# Substitutions in an antibody Fv against a TfoX/Sxy family protein

The target was a TfoX/Sxy family protein from Pseudomonadota, possibly a single domain of it.

Target (residues unprefixed): MAVSEDYVDYVRELLAWVTGLGSKRMFGGVGMSSEGVSFAVLIDDTLYLKADDRNRPMFEAGGAEIFSYQRQGKTQTMSYWSVPGDVLEDPDLLRQWAETALDAAFRAKR

Starting Fv (heavy chain H:, light chain L:, each numbered sequentially): VH: QVQLVQSGAEVKKPGASVKVSCKASGYTFTDYGMVWVRQAPGQGLEWMGDLETDIDFIFYSENFKGRVTMTRDTSTSTVYMELSSLRSEDTAVYYCARFDGYKLKLDHWGQGTLVTVSS VL: DIQMTQSPSSLSASVGDRVTITCQASQDIYKHLSWYQQKPGKAPKLLIYYADKLADGVPSRFSGSGSGQDYTLTISSLQPEDFATYYCLQYYSSPATFGQGTKLEIK

Modelled complex:
Amino acid sequence: MAVSEDYVDYVRELLAWVTGLGSKRMFGGVGMSSEGVSFAVLIDDTLYLKADDRNRPMFEAGGAEIFSYQRQGKTQTMSYWSVPGDVLEDPDLLRQWAETALDAAFRAKR
Amino acid sequence: QVQLVQSGAEVKKPGASVKVSCKASGYTFTDYGMVWVRQAPGQGLEWMGDLETDIDFIFYSENFKGRVTMTRDTSTSTVYMELSSLRSEDTAVYYCARFDGYKLKLDHWGQGTLVTVSS
Amino acid sequence: DIQMTQSPSSLSASVGDRVTITCQASQDIYKHLSWYQQKPGKAPKLLIYYADKLADGVPSRFSGSGSGQDYTLTISSLQPEDFATYYCLQYYSSPATFGQGTKLEIK
């Protein structure tokens, strides 16, 4: 699992409106934060947004899939959901999705 | 001063489990990732897995066939690695190491924990 | 998975020699490569990170270079304390992977 620097730059531009947007490298990807609170990850040139019980139904309806990967006999998941290409290419819809992810991230911080 | 202090050496029998701790001090625990690496006697370094300390983002090496579990406790600034179904080839020194994702370096290592698996 | 091929597996050298050790990745790792020194019974010590950046407290005789798939560690004038085993690590892709190591011995 990896992410290209070009994809990171692309997503940073798409999310430039986020207050205090930051990013840090992780093994295999990049974590993105608002004012130090993590709300997104970039893995395999895919944007994943944080979800909880409140915003998950919207992500599911929009065709998002939970991040998962296979380990010999184990499936590992994380409550981060993929942004489909049609959402990623629509600035208003992407902003709506990202705002719900920020809300979920700040709820988890409390 | 950054320190990673690991739990002491262990002797285990095949089929048992071991849980190694790595207590961090001297920095903000949740700002950095953590890696577990092992080294069998006379062998090279083997990456076991890595975890973020601020989110549930954990990757395990496929080489361990799901036998590794990594956890963290932010209230004590401690990470744990548990290896189950131990075999004699799991005899190794186990290290934790800190990853700085902002400066892109794996800069501090624990002292290592020898785990010996013998019948 | 990204494979790291480290060369040579071992070498003998004299104090004062210039030594080079190489790592080749099976794909581009975009300079996400670090070099470690390890002495017997001790934890690895970071020397170089992000292919060419010198870690704090590491003598300037150590340097790193490379991009793409090919990376080099250089010791410009070997000192007695430099006899050790050296490892590269790629951390671009999960799983992270080490080279198999290079044992540097005194001639």
């Amino acid at each position: 699992m990896a992410v290209s620097e070009d994809y990171v730059d692309y997503v940073r531009e798409l999310l430039a409106w986020v207050t205090g947007l930051g990013s840090k490298r992780m093994f295999g990807g990049v974590g993105m934060s608002s004012e130090g609170v993590s709300f997104a990850v970039l893995i395999d040139d895919t944007l994943y947004l944080k979800a909880d019980d409140r915003n998950r139904p919207m992500f599911e309806a929009g065709g998002a899939e939970i991040f998962s990967y296979q380990r010999q006999g184990k499936t590992q998941t994380m409550s981060y959901w993929s942004v489909p290409g049609d959402v990623l290419e629509d600035p208003d819809l992407l902003r709506q999705w990202a705002e719900t992810a920020l809300d979920a991230a700040f709820r988890a911080k409390r | 001063q950054v320190q990673l202090v690991q739990s002491g050496a262990e002797v285990k029998k095949p089929g048992a489990s071991v849980k190694v701790s790595c207590k961090a001090s001297g920095y903000t625990f949740t700002d950095y990732g953590m890696v577990w690496v092992r080294q069998a006697p006379g062998q090279g370094l083997e990456w076991m897995g890595d975890l973020e300390t601020d989110i549930d983002f954990i990757f395990y090496s496929e080489n361990f066939k799901g036998r590794v579990t990594m956890t963290r406790d932010t209230s004590t600034s401690t990470v744990y690695m548990e290896l189950s179904s131990l075999r004699s080839e799991d005899t190794a020194v186990y290290y934790c190491a800190r990853f700085d994702g902002y400066k892109l370096k794996l800069d501090h290592w624990g002292q290592g924990t020898l785990v010996t698996v013998s019948s | 998975d990204i494979q790291m091929t480290q060369s040579p597996s071992s070498l003998s050298a004299s104090v004062g020699d210039r030594v080079t050790i190489t790592c080749q990745a099976s794909q581009d790792i975009y300079k996400h490569l670090s070099w470690y020194q390890q002495k017997p019974g001790k934890a690895p010590k970071l020397l170089i990170y992000y292919a060419d950046k010198l870690a704090d407290g590491v003598p300037s005789r150590f340097s790193g270079s490379g991009s793409g798939q090919d990376y080099t560690l250089t010791i410009s004038s070997l000192q007695p304390e430099d006899f050790a085993t050296y490892y590269c690590l790629q951390y671009y892709s999960s799983p992270a992977t080490f080279g198999q190591g290079t044992k540097l011995e005194i001639k």

All structures and binding changes here were predicted by computation, not observed in experiments.

## 1. H:I55T and L:S94I

H:I55, in CDR-H2, grazed S38, V41 and Y80, while L:S94, in CDR-L3, made a backbone hydrogen bond with M1. Per the model, substituting both probably enhanced recognition, and this candidate became the working design.

L:I94 kept the bond and packed against M1, F27 and G28, and H:W47 also reached F27. H:T55 remained peripheral. Added nonpolar contact around F27 was the likely benefit, though neither substitution was tested alone.

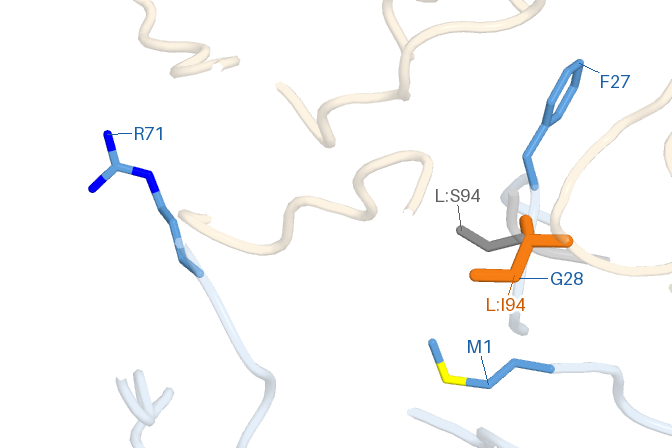
L:S94I near M1, F27, G28 and R71, with the old side chain gray, the new one orange and target residues blue. The close-ups each come from a single predicted structure, whose polar contacts are dashed; some don't hold up in repeat predictions, and the text doesn't count them.

## 2. H:E52D

H:E52, in CDR-H2, formed a salt bridge with K24 and lay against M26. What shortening it did, basically, was leave predicted binding as it was, so the working design stood.

Aspartate kept both contacts, suggesting that either acid could reach the lysine.

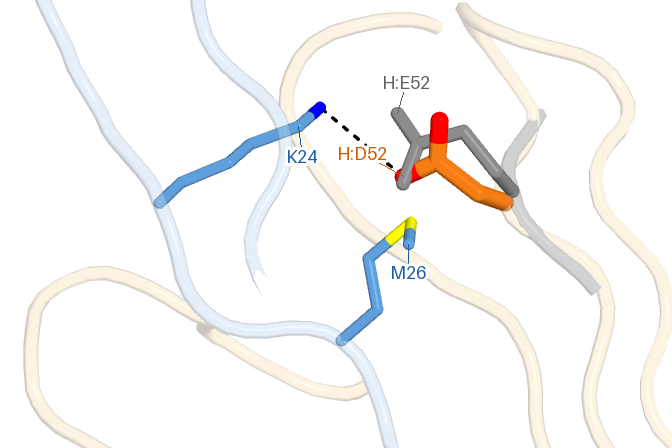
H:E52D beside K24 and M26.

## 3. H:T55I and L:I94H

H:T55 skimmed S38 and Y80; L:I94 bonded to the M1 backbone and touched M1, F27 and G28. Scoring the pair suggested poorer binding, and it was dropped.

H:I55 made only glancing contact. L:H94 retained just F27, while H:W47 lost F27 and L:H32 lost its packing on R25. The flat, more polar histidine probably fitted this nonpolar spot less well.

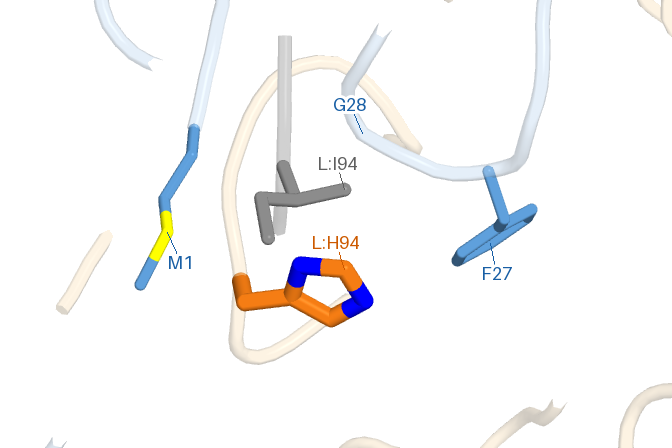
L:I94H with M1, F27 and G28.

## 4. H:F57V and L:I94E

H:F57, in CDR-H2, covered V41, I43, F67, M78 and Y80, and L:I94 held M1, F27 and G28. Per the model, this candidate probably impaired recognition severely, and it was discarded.

Valine reached only M78 and Y80, and both L:E94 and H:F59 lost M1. Underfilling one hydrophobic patch while placing a charge in another could explain the damage.

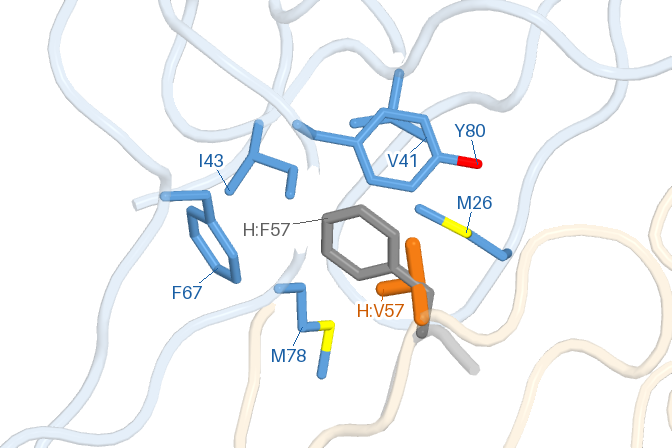
H:F57V facing M26, V41, I43, F67, M78 and Y80.

## 5. H:D50L and H:F99I

H:D50, in CDR-H2, touched F27, and H:F99, in CDR-H3, touched M26 and F27. What these substitutions did was sharply reduce predicted binding; neither was kept.

The complex could not be modelled reliably, leaving no contacts to interpret. Reshaping two neighbors of F27 at once may have spoiled its pocket.

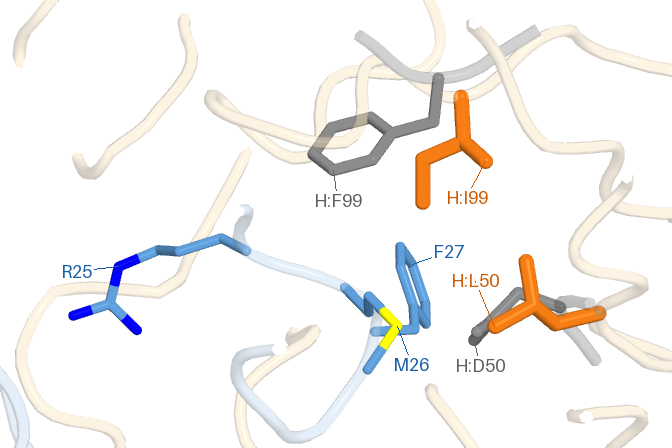
H:F99I and H:D50L around R25, M26 and F27.

## 6. H:Y32R, H:F99Y and L:S93M

H:Y32, in CDR-H1, brushed K24, H:F99 packed against M26 and F27, and L:S93 hydrogen-bonded to the M1 backbone. Scoring this candidate suggested weaker binding, so the working design was unchanged.

H:R32 found no stable partner, H:Y99 lost M26, and L:M93 traded the hydrogen bond for packing. H:L104 gained M26 and F27, but H:W47, H:F59 and L:H32 each lost packing. The cost may have been shared.

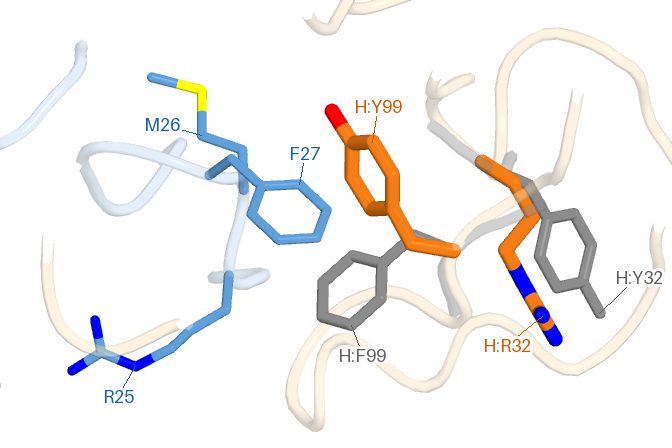
H:F99Y and H:Y32R, shown with R25, M26 and F27.

## 7. H:M34I, H:E52D and H:L104E

H:M34, in CDR-H1, had no lasting target contact, H:E52 paired with K24 and touched M26, and H:L104, in CDR-H3, lay against R25. Per the model, the three together probably enhanced recognition, and they entered the working design.

Their own contacts were unchanged, but H:D54 now packed against K24, and H:T55 gained V41 and a backbone hydrogen bond to Y80. CDR-H2 may have seated better. Glutamate might also have complemented R25's charge, although no salt bridge appeared. H:E52D alone had been neutral.

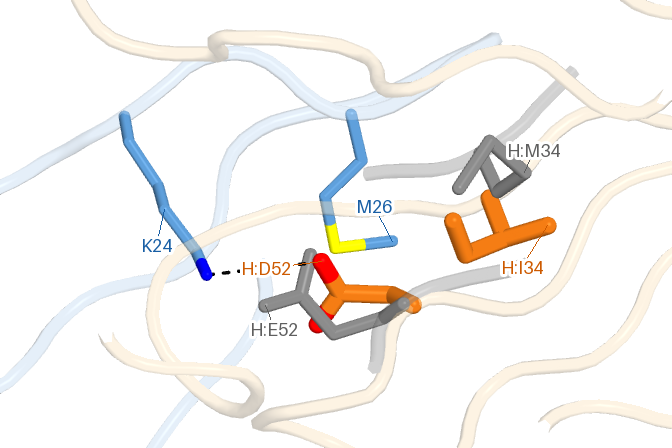
H:E52D and H:M34I, shown with K24 and M26.

## 8. H:T55I and H:F57L

H:T55 touched V41 and bonded to Y80, while H:F57 spanned M26, V41, I43, F67, M78 and Y80. The pair basically left predicted binding as it was and was not adopted.

H:I55 merely packed against Y80, and leucine kept M26, F67 and M78. The H:D54 salt bridge to K24 and the H:I58 hydrogen bond to Y69 disappeared. The contacts did not explain why these losses were tolerated.

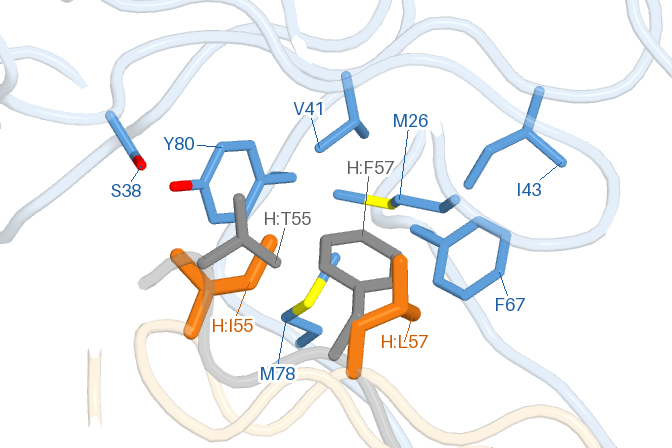
H:F57L and H:T55I among M26, S38, V41, I43, F67, M78 and Y80.

## 9. H:F99G and L:Y91L

H:F99 lay along R25, M26 and F27, and L:Y91, in CDR-L3, met R25 and F27. Scoring these substitutions suggested far poorer binding, and both were rejected.

No trustworthy bound arrangement emerged. Removing two aromatic rings probably stripped much of the support for R25 and F27, and glycine may have loosened CDR-H3.

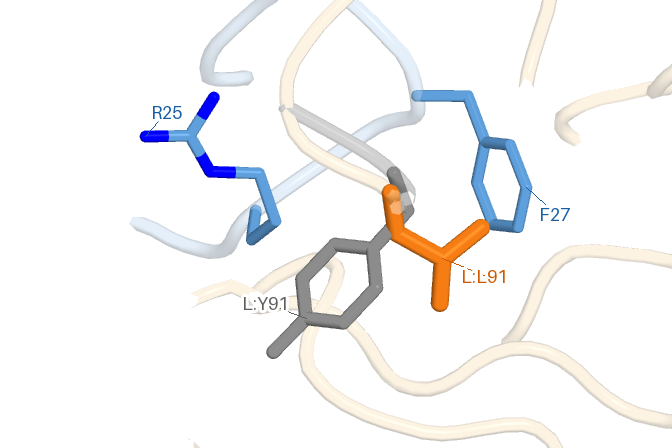
L:Y91L near R25 and F27, with the candidate superimposed on the earlier design's pose.

## 10. H:D50A and H:D52Y

H:D50 touched F27; H:D52 made the K24 salt bridge and touched M26. Per the model, replacing both acids probably impaired recognition, so the working design stood.

Alanine still met F27. Tyrosine kept M26 and hydrogen-bonded to the F27 backbone, but the salt bridge was gone, as were the H:T55 contacts with V41 and Y80. The new bond apparently could not make up for them.

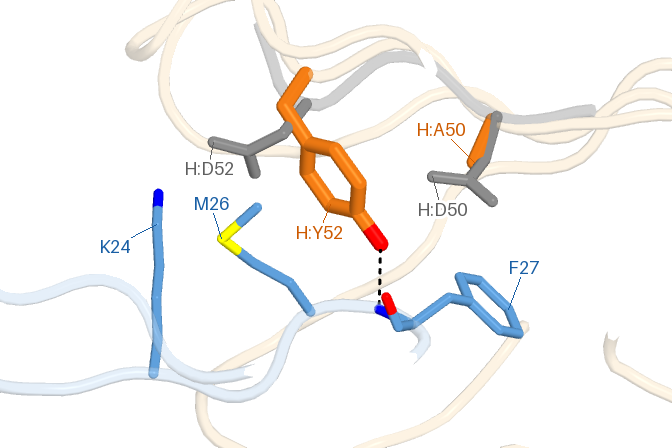
H:D52Y and H:D50A beside K24, M26 and F27.

## 11. H:F57L

H:F57 covered the hydrophobic patch of M26, V41, I43, F67, M78 and Y80. What leucine alone did was leave predicted binding about level, and phenylalanine was retained.

H:L57 gave up I43 and Y80, while H:T55 picked up packing on Y80 and H:I58 on M78. A sizeable nonpolar side chain seemed sufficient, even without a ring.

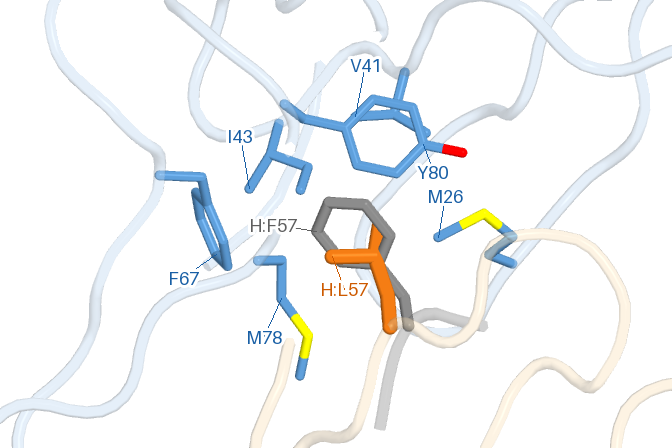
H:F57L against M26, V41, I43, F67, M78 and Y80.

## 12. H:F99Q and H:E104F

H:F99 contacted R25, M26 and F27, and H:E104 rested against R25. Scoring this candidate suggested much weaker binding, and it was set aside.

Glutamine hydrogen-bonded to the R25 backbone and kept F27, while H:F104 touched all three residues. H:T55 lost V41 and Y80. A ring at H:104 apparently could not replace one at H:99, and losing the acid near R25 may have added to the cost.

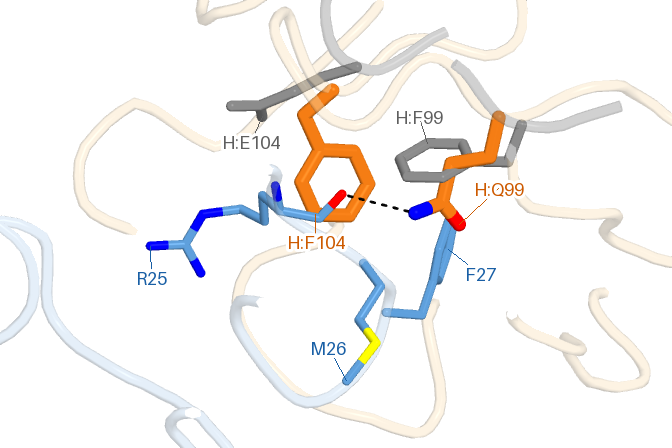
H:F99Q and H:E104F alongside R25, M26 and F27.

## 13. H:D31E, H:D52E and H:G101W

H:D31, in CDR-H1, grazed K24, H:D52 paired with K24 and touched M26, and H:G101, in CDR-H3, shared a backbone hydrogen bond with R25. Per the model, this combination probably impaired recognition, and it was not kept.

Tryptophan preserved that bond and packed against K24 and R25. However, H:E31 made no lasting contact, H:E52 lacked the salt bridge, and H:T55 lost V41 and Y80. Since glutamate had reached K24 earlier, the bulky tryptophan may have disturbed the lysine.

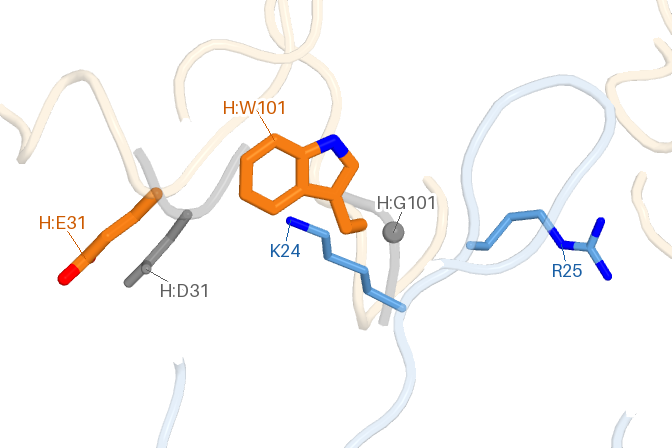
H:G101W and H:D31E near K24 and R25.

## 14. H:F57A and L:Y92L

H:F57 filled its hydrophobic patch, and L:Y92, in CDR-L3, packed against A2. What the two substitutions did was reduce predicted binding, so both were dropped.

Alanine reached only M26 and M78, L:L92 just skimmed the target's N-terminus and R25, and H:T55 lost its bond to Y80. Thinner packing at both sites was the likely cause.

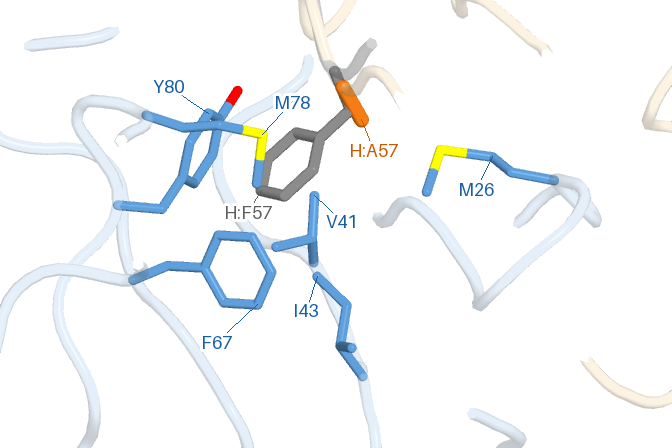
H:F57A opposite M26, V41, I43, F67, M78 and Y80.

## 15. H:D31K and H:G33A

In CDR-H1, H:D31 brushed K24 and H:G33 had no stable target contact. Scoring the pair suggested better binding, and this candidate became the working design.

Neither position gained contact, but L:Y91 formed a backbone hydrogen bond with G28, and L:S93 bonded to the M1 backbone again. The effect seemed indirect, perhaps through alanine stiffening the loop, though its share could not be separated from lysine's.

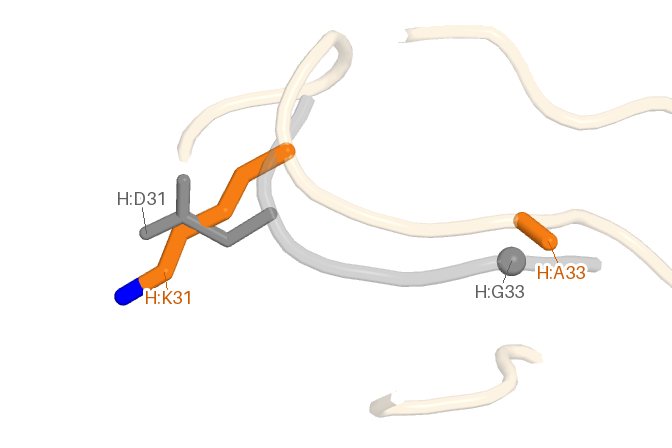
H:D31K and H:G33A, with no target residue close enough to draw.

## 16. H:T53L

H:T53, in CDR-H2, made no persistent contact with the target. Per the model, leucine here probably enhanced recognition, and it joined the working design.

H:L53 did not engage the target either, so contacts offered no explanation. It may have supported the loop between the K24-binding acids H:D52 and H:D54.

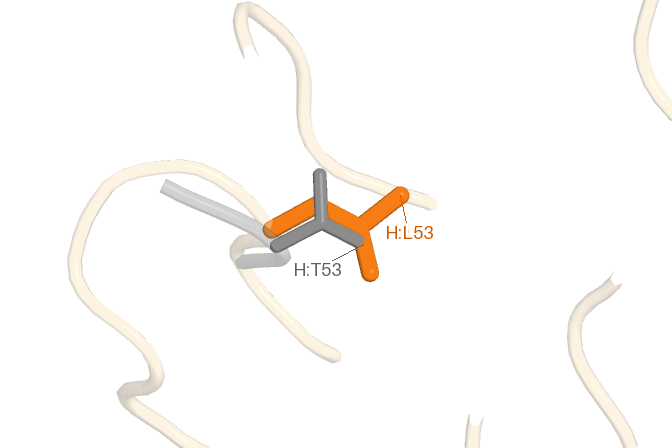
H:T53L, with no target residue near enough to show.

## 17. H:F57Y, L:Y91L and L:I94L

H:F57 occupied its patch, L:Y91 touched R25 and F27 and bonded to G28, and L:I94 held M1 and F27. What this candidate did was greatly reduce predicted binding, and it was discarded.

H:Y57 lost V41 and Y80, L:L91 kept only F27, and L:S93 lost its bond to M1. L:L94 preserved its contacts and added G28. Suspicion therefore fell on the missing ring at L:91 and the added hydroxyl at H:57.

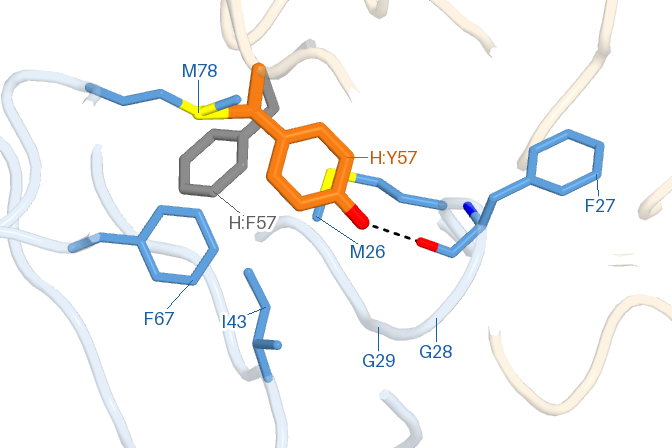
H:F57Y with M26, F27, G28, G29, I43, F67 and M78.

## 18. H:F59V and H:Y102S

H:F59, in CDR-H2, packed against M1, F67 and Y69, and H:Y102, in CDR-H3, against S23 and K24. Scoring these substitutions suggested poorer binding, so the working design stood.

Valine retained only Y69, serine barely reached K24, and the hydrogen bonds from H:I58 to Y69 and L:H32 to E5 vanished. The smaller side chains probably could not span these surfaces.

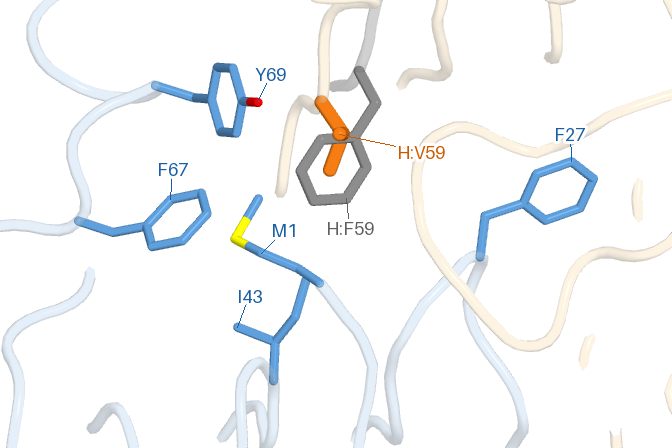
H:F59V near M1, F27, I43, F67 and Y69.

## What the predictions favored

Candidate 16 was the best overall, with a confidently modelled interface and far better predicted binding than the start. It carried H:D31K, H:G33A, H:M34I, H:E52D, H:T53L, H:I55T, H:L104E and L:S94I.

Final Fv: VH: QVQLVQSGAEVKKPGASVKVSCKASGYTFTKYAIVWVRQAPGQGLEWMGDLDLDTDFIFYSENFKGRVTMTRDTSTSTVYMELSSLRSEDTAVYYCARFDGYKEKLDHWGQGTLVTVSS VL: DIQMTQSPSSLSASVGDRVTITCQASQDIYKHLSWYQQKPGKAPKLLIYYADKLADGVPSRFSGSGSGQDYTLTISSLQPEDFATYYCLQYYSIPATFGQGTKLEIK

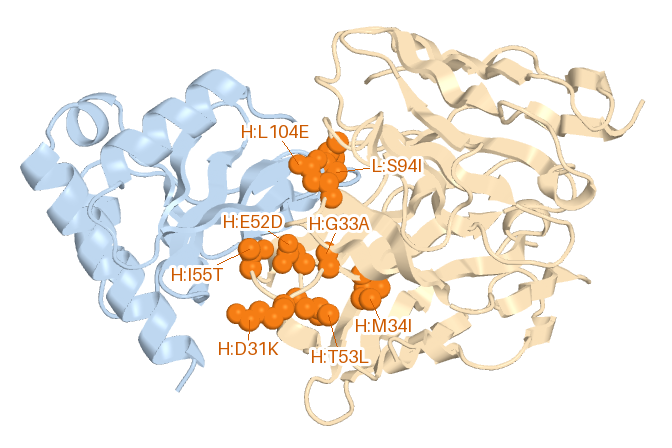
The final complex, with the target pale blue, the binder pale orange and side chains that differed from the start as orange spheres.

The predictions favored enclosing the target's K24 to G28 segment. F27 sat among H:V35, H:W47, H:D50, H:F99, L:Y91, L:I94 and L:A96, with phenylalanine preferred at H:99, tyrosine at L:91 and isoleucine at L:94, which also held M1. K24 was best served by acids at H:52 and H:54 with H:Y102 alongside, and R25 by H:G101, H:E104 and L:H32.

The hydrophobic patch around F67 and M78 suited phenylalanine or leucine at H:57, flanked by H:F59, while L:Y92 and L:S93 engaged the N-terminus. Gains also came from substitutions with little direct contact, such as H:T53L.

Combinations that replaced H:F99, L:Y91 or H:D50, shrank H:57 to valine or alanine, put histidine or glutamate at L:94, or crowded K24 were all disfavored. Because those substitutions came with others, the predictions argued for avoiding them without establishing what each cost alone.